The target is small ribosomal subunit protein bS20, from Planctomycetota: MPAMPHSRNAKKRLRQNLKRRLRNRSVKHAIKTQIKKALAAYKTGNLELLRREVRLAFKKLDRAACKRIVHPNYAARKKSQLSAMLAKLEKSQPASSPA

The starting design is an 82-residue minibinder: MSKEELSKLYFDLFVKYFRELGFSEEEIDKVDDLLMMLPRDDVDMIIKEYVEMVEEGGMTKEESKRFLKRVHEYVKEVLAQQ

Predicted starting complex, target first:
């Protein structure tokens, strides 16, 4: 069975950088919110809104991964999922721009 | 291989092994969201430990579910700091 990090060490790290931890938590919350907005746009079939929300999500994910706030593979995985959502909706509405 | 490149490799292997054991993408997304709540160094350690355990002797789906339960408890402990 894999070992978990000792909780005392995790508690110490959390206390040492409270301001940074709060900013990072805020960034993580904003990412979750942005992904939720993209999912909502996808569910309603609003292609223009989905494009905007996915673009904003990519920006937030890339920046957070660059700053090591989130794991880069978390960011890559979410971007892949968002790209797949966008591609699926674009196929169902192929002439969204000028013909 | 850099430390960052190794971390990415382990994360990819972590997801791959969960898929091979039959976890759905929805279940894996929940794992992603759970791990996101932890400090980055904790995430790297937890993923590395799991991947190495799978590679050394394998893990069943039930053992992986117990691992996830322990991750949930660890997240609860970390977030209870106040």
């Amino acid at each position: 069975m894999p070992a978990m990090p000792h909780s005392r060490n995790a508690k110490k790290r959390l206390r040492q950088n409270l301001k940074r931890r709060l900013r990072n938590r805020s960034v993580k919350h904003a990412i979750k919110t942005q992904i939720k907005k993209a999912l909502a746009a996808y569910k309603t079939g609003n292609l223009e809104l989905l494009r905007r929300e996915v673009r904003l999500a990519f920006k937030k994910l890339d920046r957070a991964a660059c700053k090591r706030i989130v794991h880069p593979n978390y960011a890559a995985r979410k971007k892949s999922q968002l790209s797949a959502m966008l591609a699926k909706l674009e196929k169902s509405q192929p002439a969204s721009s000028p013909a | 291989m850099s430390k960052e490149e190794l971390s990415k490799l382990y994360f990819d292997l972590f997801v791959k092994y969960f898929r091979e054991l039959g976890f759905s993408e929805e279940e894996i997304d929940k794992v992603d969201d759970l791990l996101m709540m932890l400090p980055r160094d904790d995430v790297d350690m937890i993923i590395k430990e799991y991947v190495e355990m799978v590679e050394e002797g394998g893990m069943t789906k039930e053992e992986s579910k117990r691992f996830l339960k322990r991750v949930h408890e660890y997240v609860k402990e970390v977030l209870a700091q106040q």

The site includes the target's N-terminal tail, helical residues such as R21, R25, K28 and K32, and the stretch from R68 to Q81, which is rich in positive charge. All structures here are computed, and the effect of each substitution is inferred from those predictions rather than measured. Each mutant is compared with the baseline, the best design up to that point.

## Position 33

Binder D33, in helix 2, forms a salt bridge with target K78. What does D33F do?

The modelled interaction gets weaker, and the mutant has no reliable placement on the target. Phenylalanine cannot pair with lysine's charge, which probably accounts for the loss.

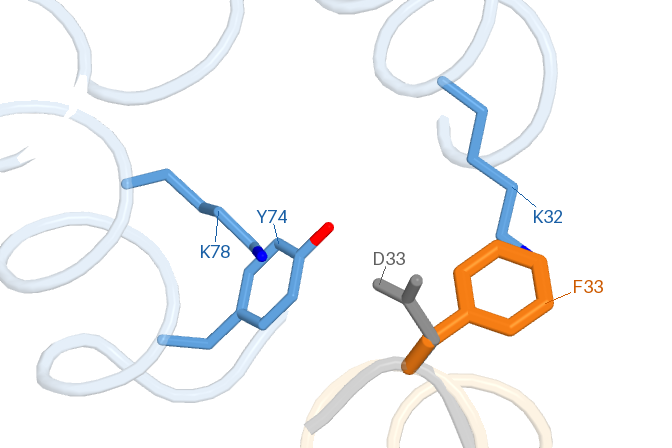
D33F overlaid on the baseline pose near target K32, Y74 and K78, with the old side chain gray, the new one orange and target residues blue. Dashes in these pictures mark polar contacts in a single prediction; a bond that most other predictions lack is treated as absent in the text.

## Positions 4 and 59

Binder E4, in helix 1, pairs with target R68, while the binder's loop residue M59 rests against target P2. How does E4R+M59I fare?

It weakens the modelled interaction and leaves the binding geometry uncertain. Arginine facing arginine could repel, but the branched isoleucine may also contribute.

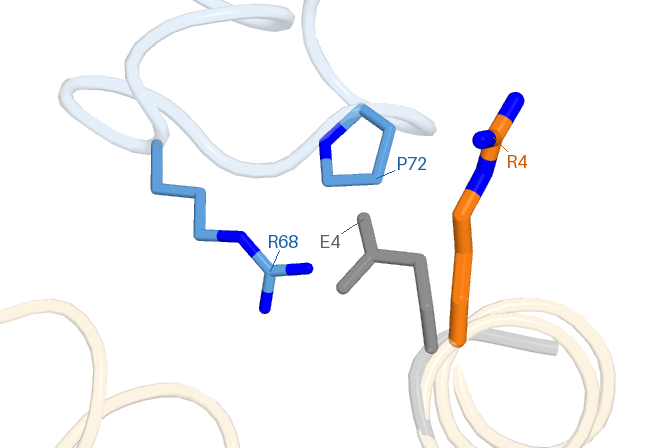
E4R overlaid on the baseline pose, with target R68 and P72.

## Position 37

Binder M37, in helix 2, only grazes target K28 and K32. Does M37K matter?

It does: the modelled interaction is weaker, with no dependable pose. A positive charge beside these lysines is plausibly unwelcome, even at the edge of the interface.

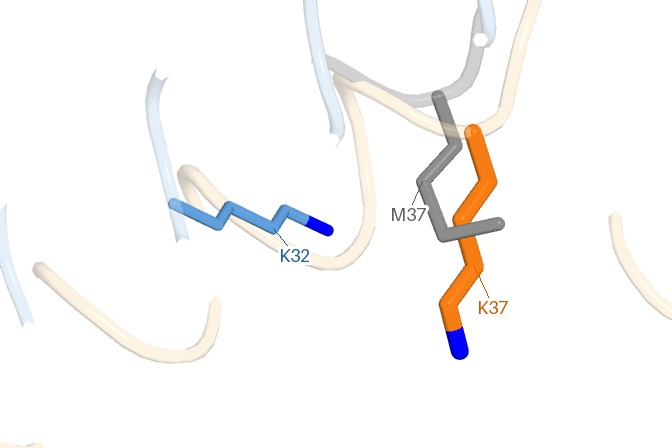
M37K beside target K32.

## Positions 33 and 44

Binder D33 pairs with target K78, and binder D44, in helix 3, hydrogen-bonds to target H71. What comes of D33Y+D44Q?

The result is a weaker modelled interaction and an unsettled complex. Losing the charge at 33 may be enough, as D33F suggests, though the share due to D44Q is unknown.

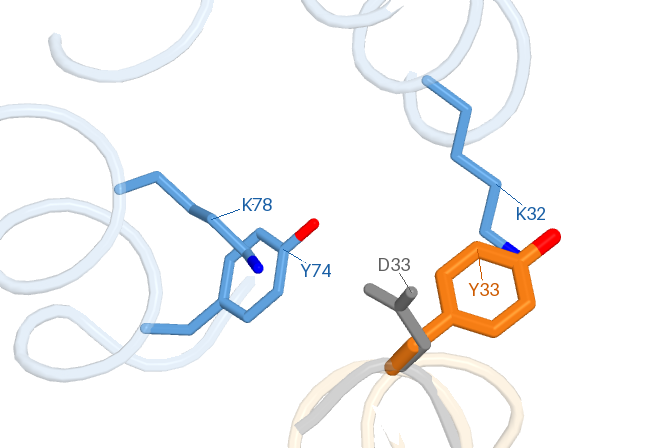
D33Y overlaid on the baseline pose, with target K32, Y74 and K78.

## Positions 67 and 70

In binder helix 4, F67 contacts target P2 and M4, while R70 lies against target M1 and M4 and hydrogen-bonds to the P2 backbone. How does the interface respond to F67L+R70T?

The modelled interaction weakens, and no convincing arrangement emerges. Both replacements are smaller, so either might leave the target's tail less well supported.

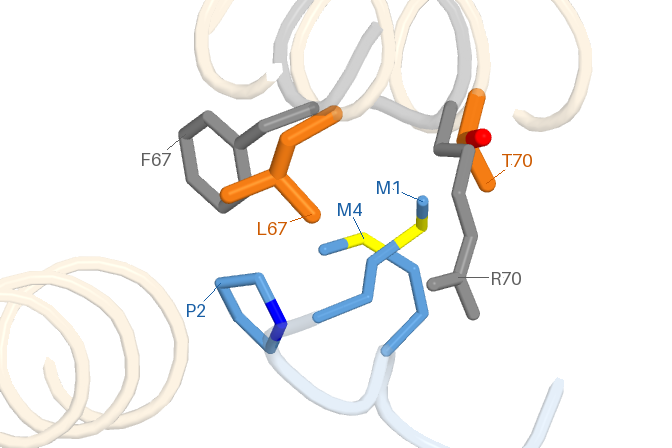
F67L+R70T overlaid on the baseline pose, with target M1, P2 and M4.

## Position 36

Binder M36, in helix 2, nestles among target K28, I31, K32, V70 and Y74, and makes a backbone hydrogen bond with K28. What follows from M36P?

A weaker modelled interaction follows, without a trustworthy pose. Proline lacks methionine's reach and may also distort the helix.

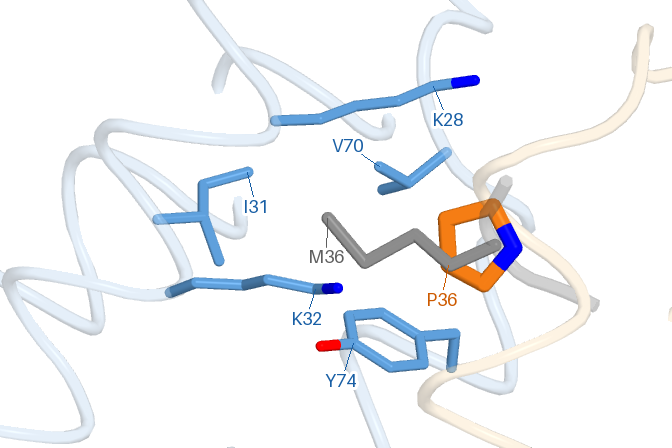
M36P overlaid on the baseline pose, with target K28, I31, K32, V70 and Y74.

## Position 74

The binder's own Y74, in helix 4, lies against target P5, S7 and A10. What happens with Y74G?

The modelled interaction gets weaker and the binder's position becomes doubtful. Glycine removes the whole packing surface and tends to loosen helices, either of which could explain this.

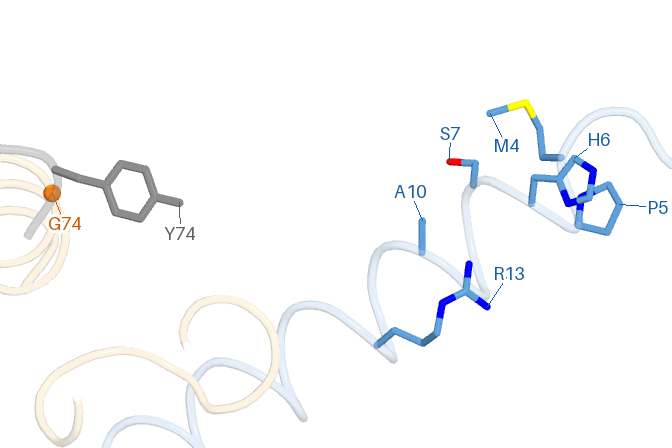
Binder Y74G, with target M4, P5, H6, S7, A10 and R13.

## Position 70

Binder R70 touches target M1 and M4 and hydrogen-bonds to the backbone of P2. How does R70L compare?

Its modelled interaction is weaker, and its placement is unclear. Like the threonine tried earlier, leucine cannot reproduce arginine's long reach to the backbone, so that hydrogen bond may matter.

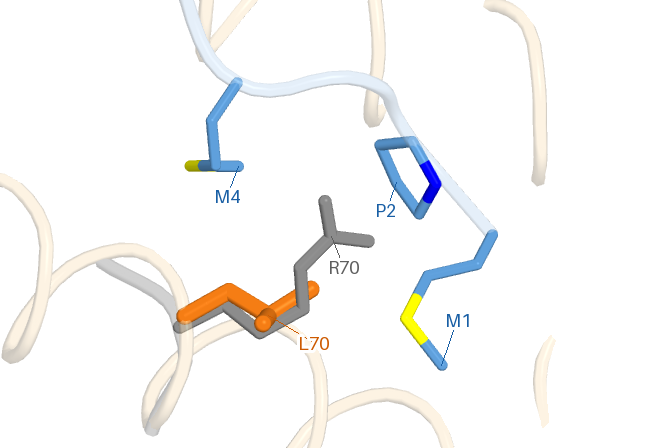
R70L overlaid on the baseline pose, with target M1, P2 and M4.

## Position 19

Binder R19, in helix 1, sits close to the like charge of target R77. What is the effect of R19Q?

The modelled interaction weakens, with no well-defined pose. Removing a repulsion would be expected to help, so the contacts do not explain this result.

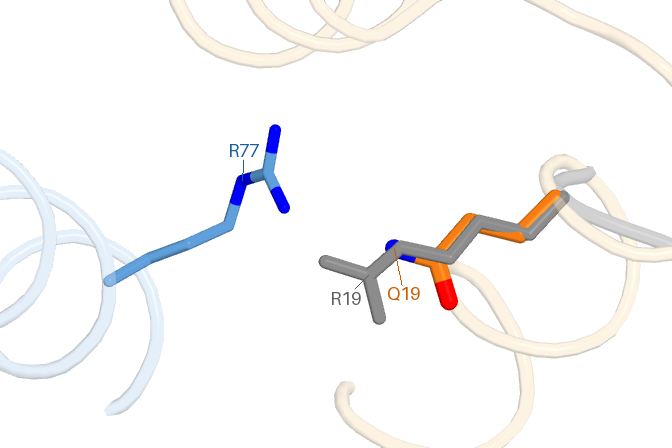
R19Q overlaid on the baseline pose, with target R77.

## Position 11

Binder F11, in helix 1, packs against target H71, N73 and Y74. What does F11W bring?

The modelled interaction gets stronger, and this mutant becomes the baseline. W11 keeps those partners and also reaches target R77, so its broader ring may cover the patch better.

Nearby, binder S7 gains hydrogen bonds to target N73, and binder D32 packs against target K78. Binder E4 loses its bridge to target R68, and binder K8 loses its contacts with target P72 and N73.

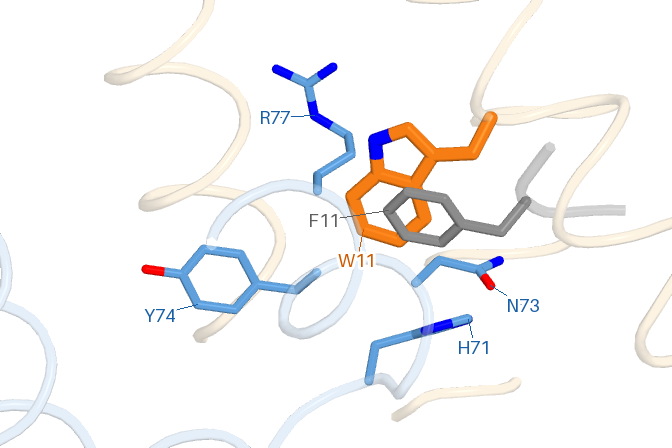
F11W, with target H71, N73, Y74 and R77.

## Position 39

Binder P39, in the loop between helices 2 and 3, just brushes target R13. How does P39Y turn out?

The modelled interaction becomes much weaker, and the complex cannot be placed reliably. So slight a contact explains little; perhaps proline shapes the loop, or tyrosine is too bulky here.

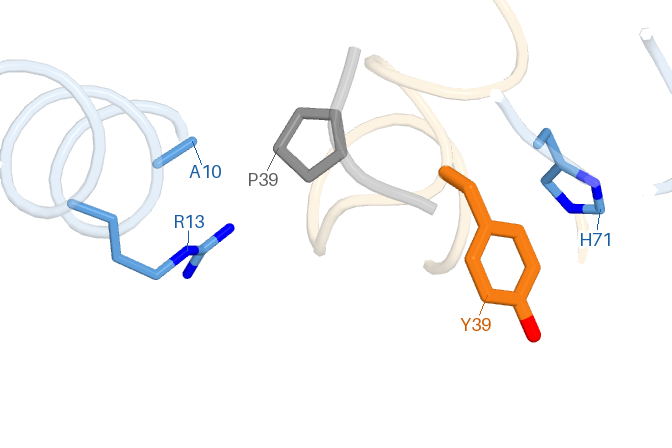
P39Y overlaid on the baseline pose, with target A10, R13 and H71.

## Position 44

Binder D44 hydrogen-bonds to target H71 and rests against it. What does D44Y change?

It greatly weakens the modelled interaction, leaving no credible pose. Together with the earlier mutant containing D44Q, this suggests that a short, acidic side chain suits the histidine.

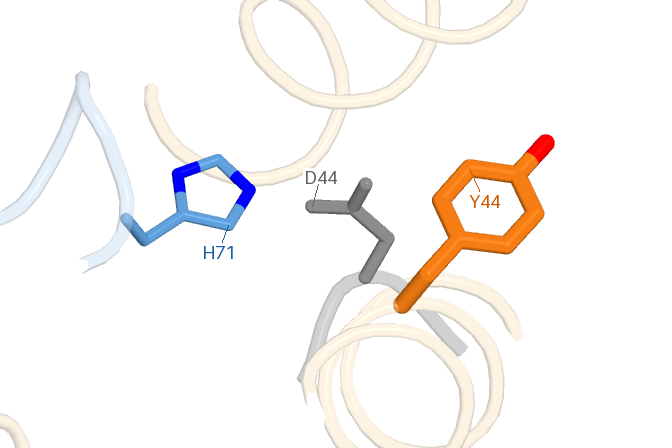
D44Y beside target H71.

## Position 32

Binder D32, in helix 2, packs against target Y74, R77 and K78 and forms salt bridges with the last two. Where does D32L lead?

The modelled interaction gets much stronger, so D32L joins F11W in the baseline. L32 gives up the salt bridges but packs against target Y74 and R77. An aromatic ring and the hydrocarbon stem of an arginine probably suit leucine better than a partly buried charge.

Binder E4 and K8 recover their lost contacts, while binder S7 lets go of target N73, and binder W11 of target R77.

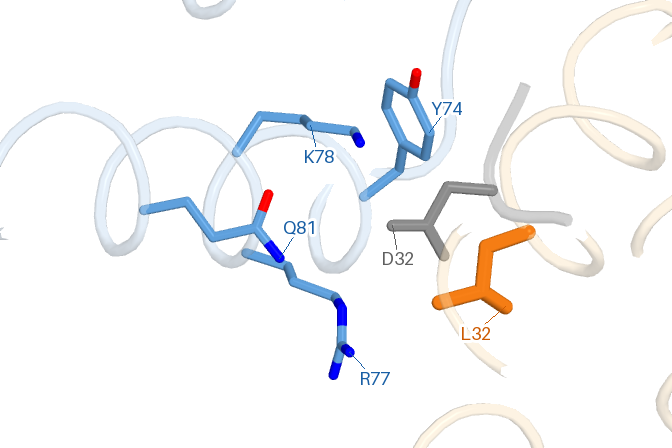
D32L, with target Y74, R77, K78 and Q81.

## Positions 33 and 40

Binder D33 now hydrogen-bonds to target Y74 as well as pairing with K78. Binder R40, in helix 3, leans on target H71 near the like charge of R68. What about D33L+R40S?

Here the modelled interaction is far weaker, and the pose is uncertain. Again a mutant lacking aspartate at 33 fares poorly, though losing R40's packing could also contribute.

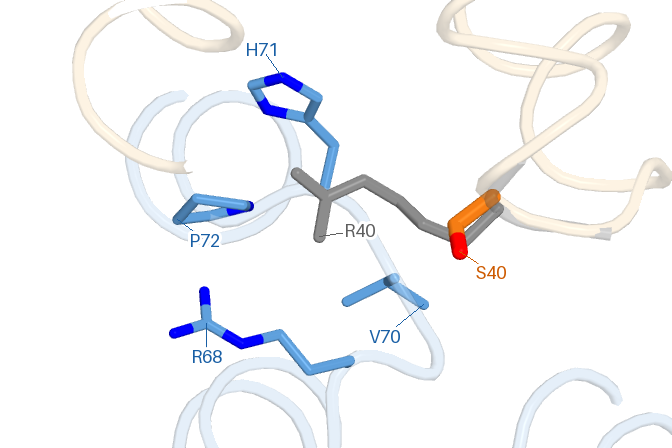
R40S overlaid on the baseline pose, with target R68, V70, H71 and P72.

## Position 34

Binder L34, in helix 2, has no consistent contact with the target. Does L34Q make a difference?

The modelled interaction stays about the same, and the baseline keeps L34. Q34 also makes no lasting contact, which likely explains the tolerance. Binder D29, M36 and M37 pick up contacts with target K78, K32 and K28, respectively, without clear benefit.

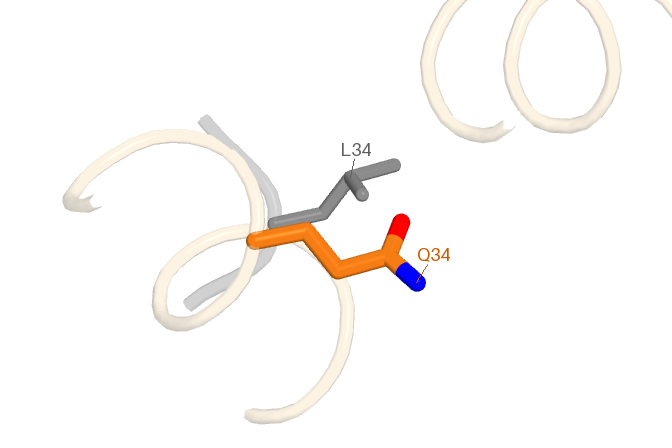
L34Q, with no target residue close enough to draw.

## Position 29

Binder D29, in helix 2, forms a salt bridge with target R77 and a hydrogen bond with Q81. What results from D29W?

The modelled interaction weakens sharply, and no dependable arrangement is found. Tryptophan removes the charge and adds bulk at a spot that seems to favor a small acid.

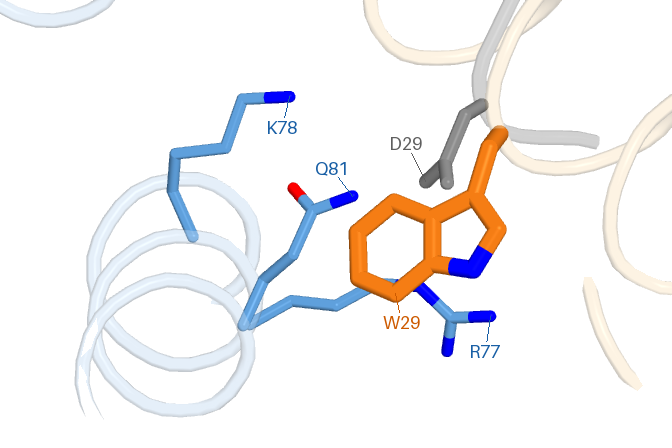
D29W, with target R77, K78 and Q81.

## Positions 11 and 82

Binder W11 contacts target H71, N73 and Y74, while the binder's C-terminal Q82 touches and hydrogen-bonds to target R25. How does W11Y+Q82E perform?

The modelled interaction strengthens, and both substitutions enter the baseline. Y11 keeps the same partners, while E82 packs against target R21 and forms salt bridges with R21 and R25. Binder M36 and R70 also gain packing with target K32 and M4, respectively. The new charge pairing is a plausible cause, but neither substitution is tested alone.

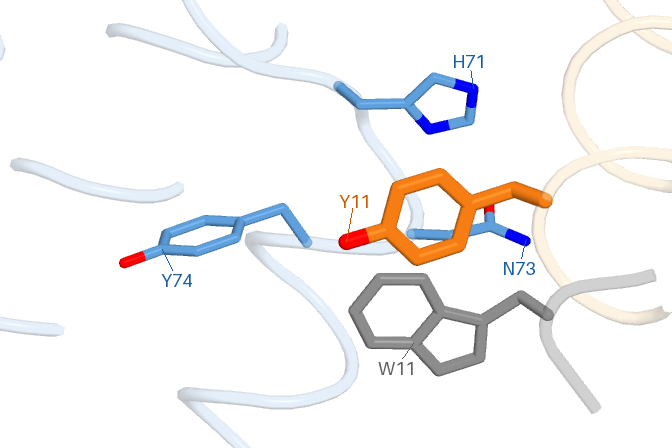
W11Y, with target H71, N73 and Y74.

## Position 12

Binder D12, in helix 1, hydrogen-bonds to target N73. What does D12N do?

The modelled interaction is essentially unchanged, so the baseline retains D12. N12 makes the same hydrogen bond, suggesting that this contact needs no charge.

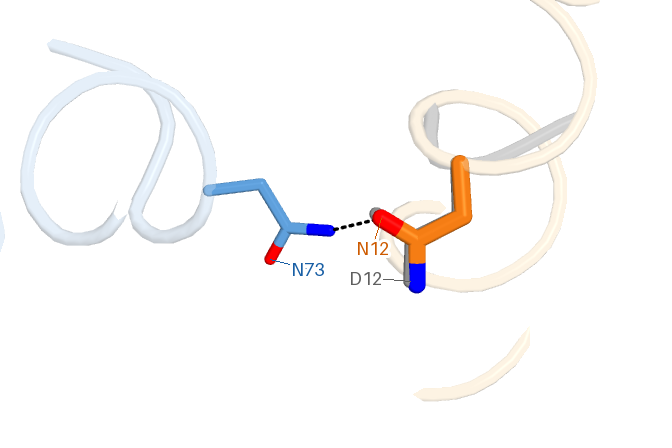
D12N beside target N73.

## What the target wants

The best design is the start plus F11Y+D32L+Q82E, with a confidently predicted interface and a much stronger modelled interaction: MSKEELSKLYYDLFVKYFRELGFSEEEIDKVLDLLMMLPRDDVDMIIKEYVEMVEEGGMTKEESKRFLKRVHEYVKEVLAQE

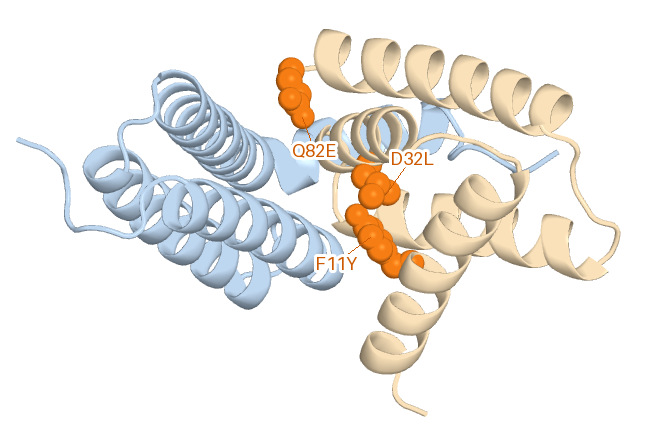
The final complex, with the target pale blue, the binder pale orange and the side chains that differ from the start as orange spheres.

The predictions favor nonpolar packing around target Y74, supplied by an aromatic ring at binder position 11, leucine at 32 and methionine at 36. Around that patch, they favor aspartates at binder 29 and 33 for target R77 and K78, and at 44 near target H71. Glutamates at binder 4 and 82 suit target R68 and the R21/R25 pair, though the evidence for each comes from a paired substitution. Binder 12 accepts aspartate or asparagine, and 34 tolerates glutamine.

For the target's N-terminal tail, the predictions favor keeping the binder's large helix 4 side chains, especially R70 and Y74. They disfavor bulky rings at binder 29, 33, 39 and 44, lysine at 37, proline at 36 and glutamine in place of R19. Even on this positively charged target, an acid is not always preferred: the clearest gain from a single substitution comes from exchanging salt bridges for hydrophobic packing at position 32.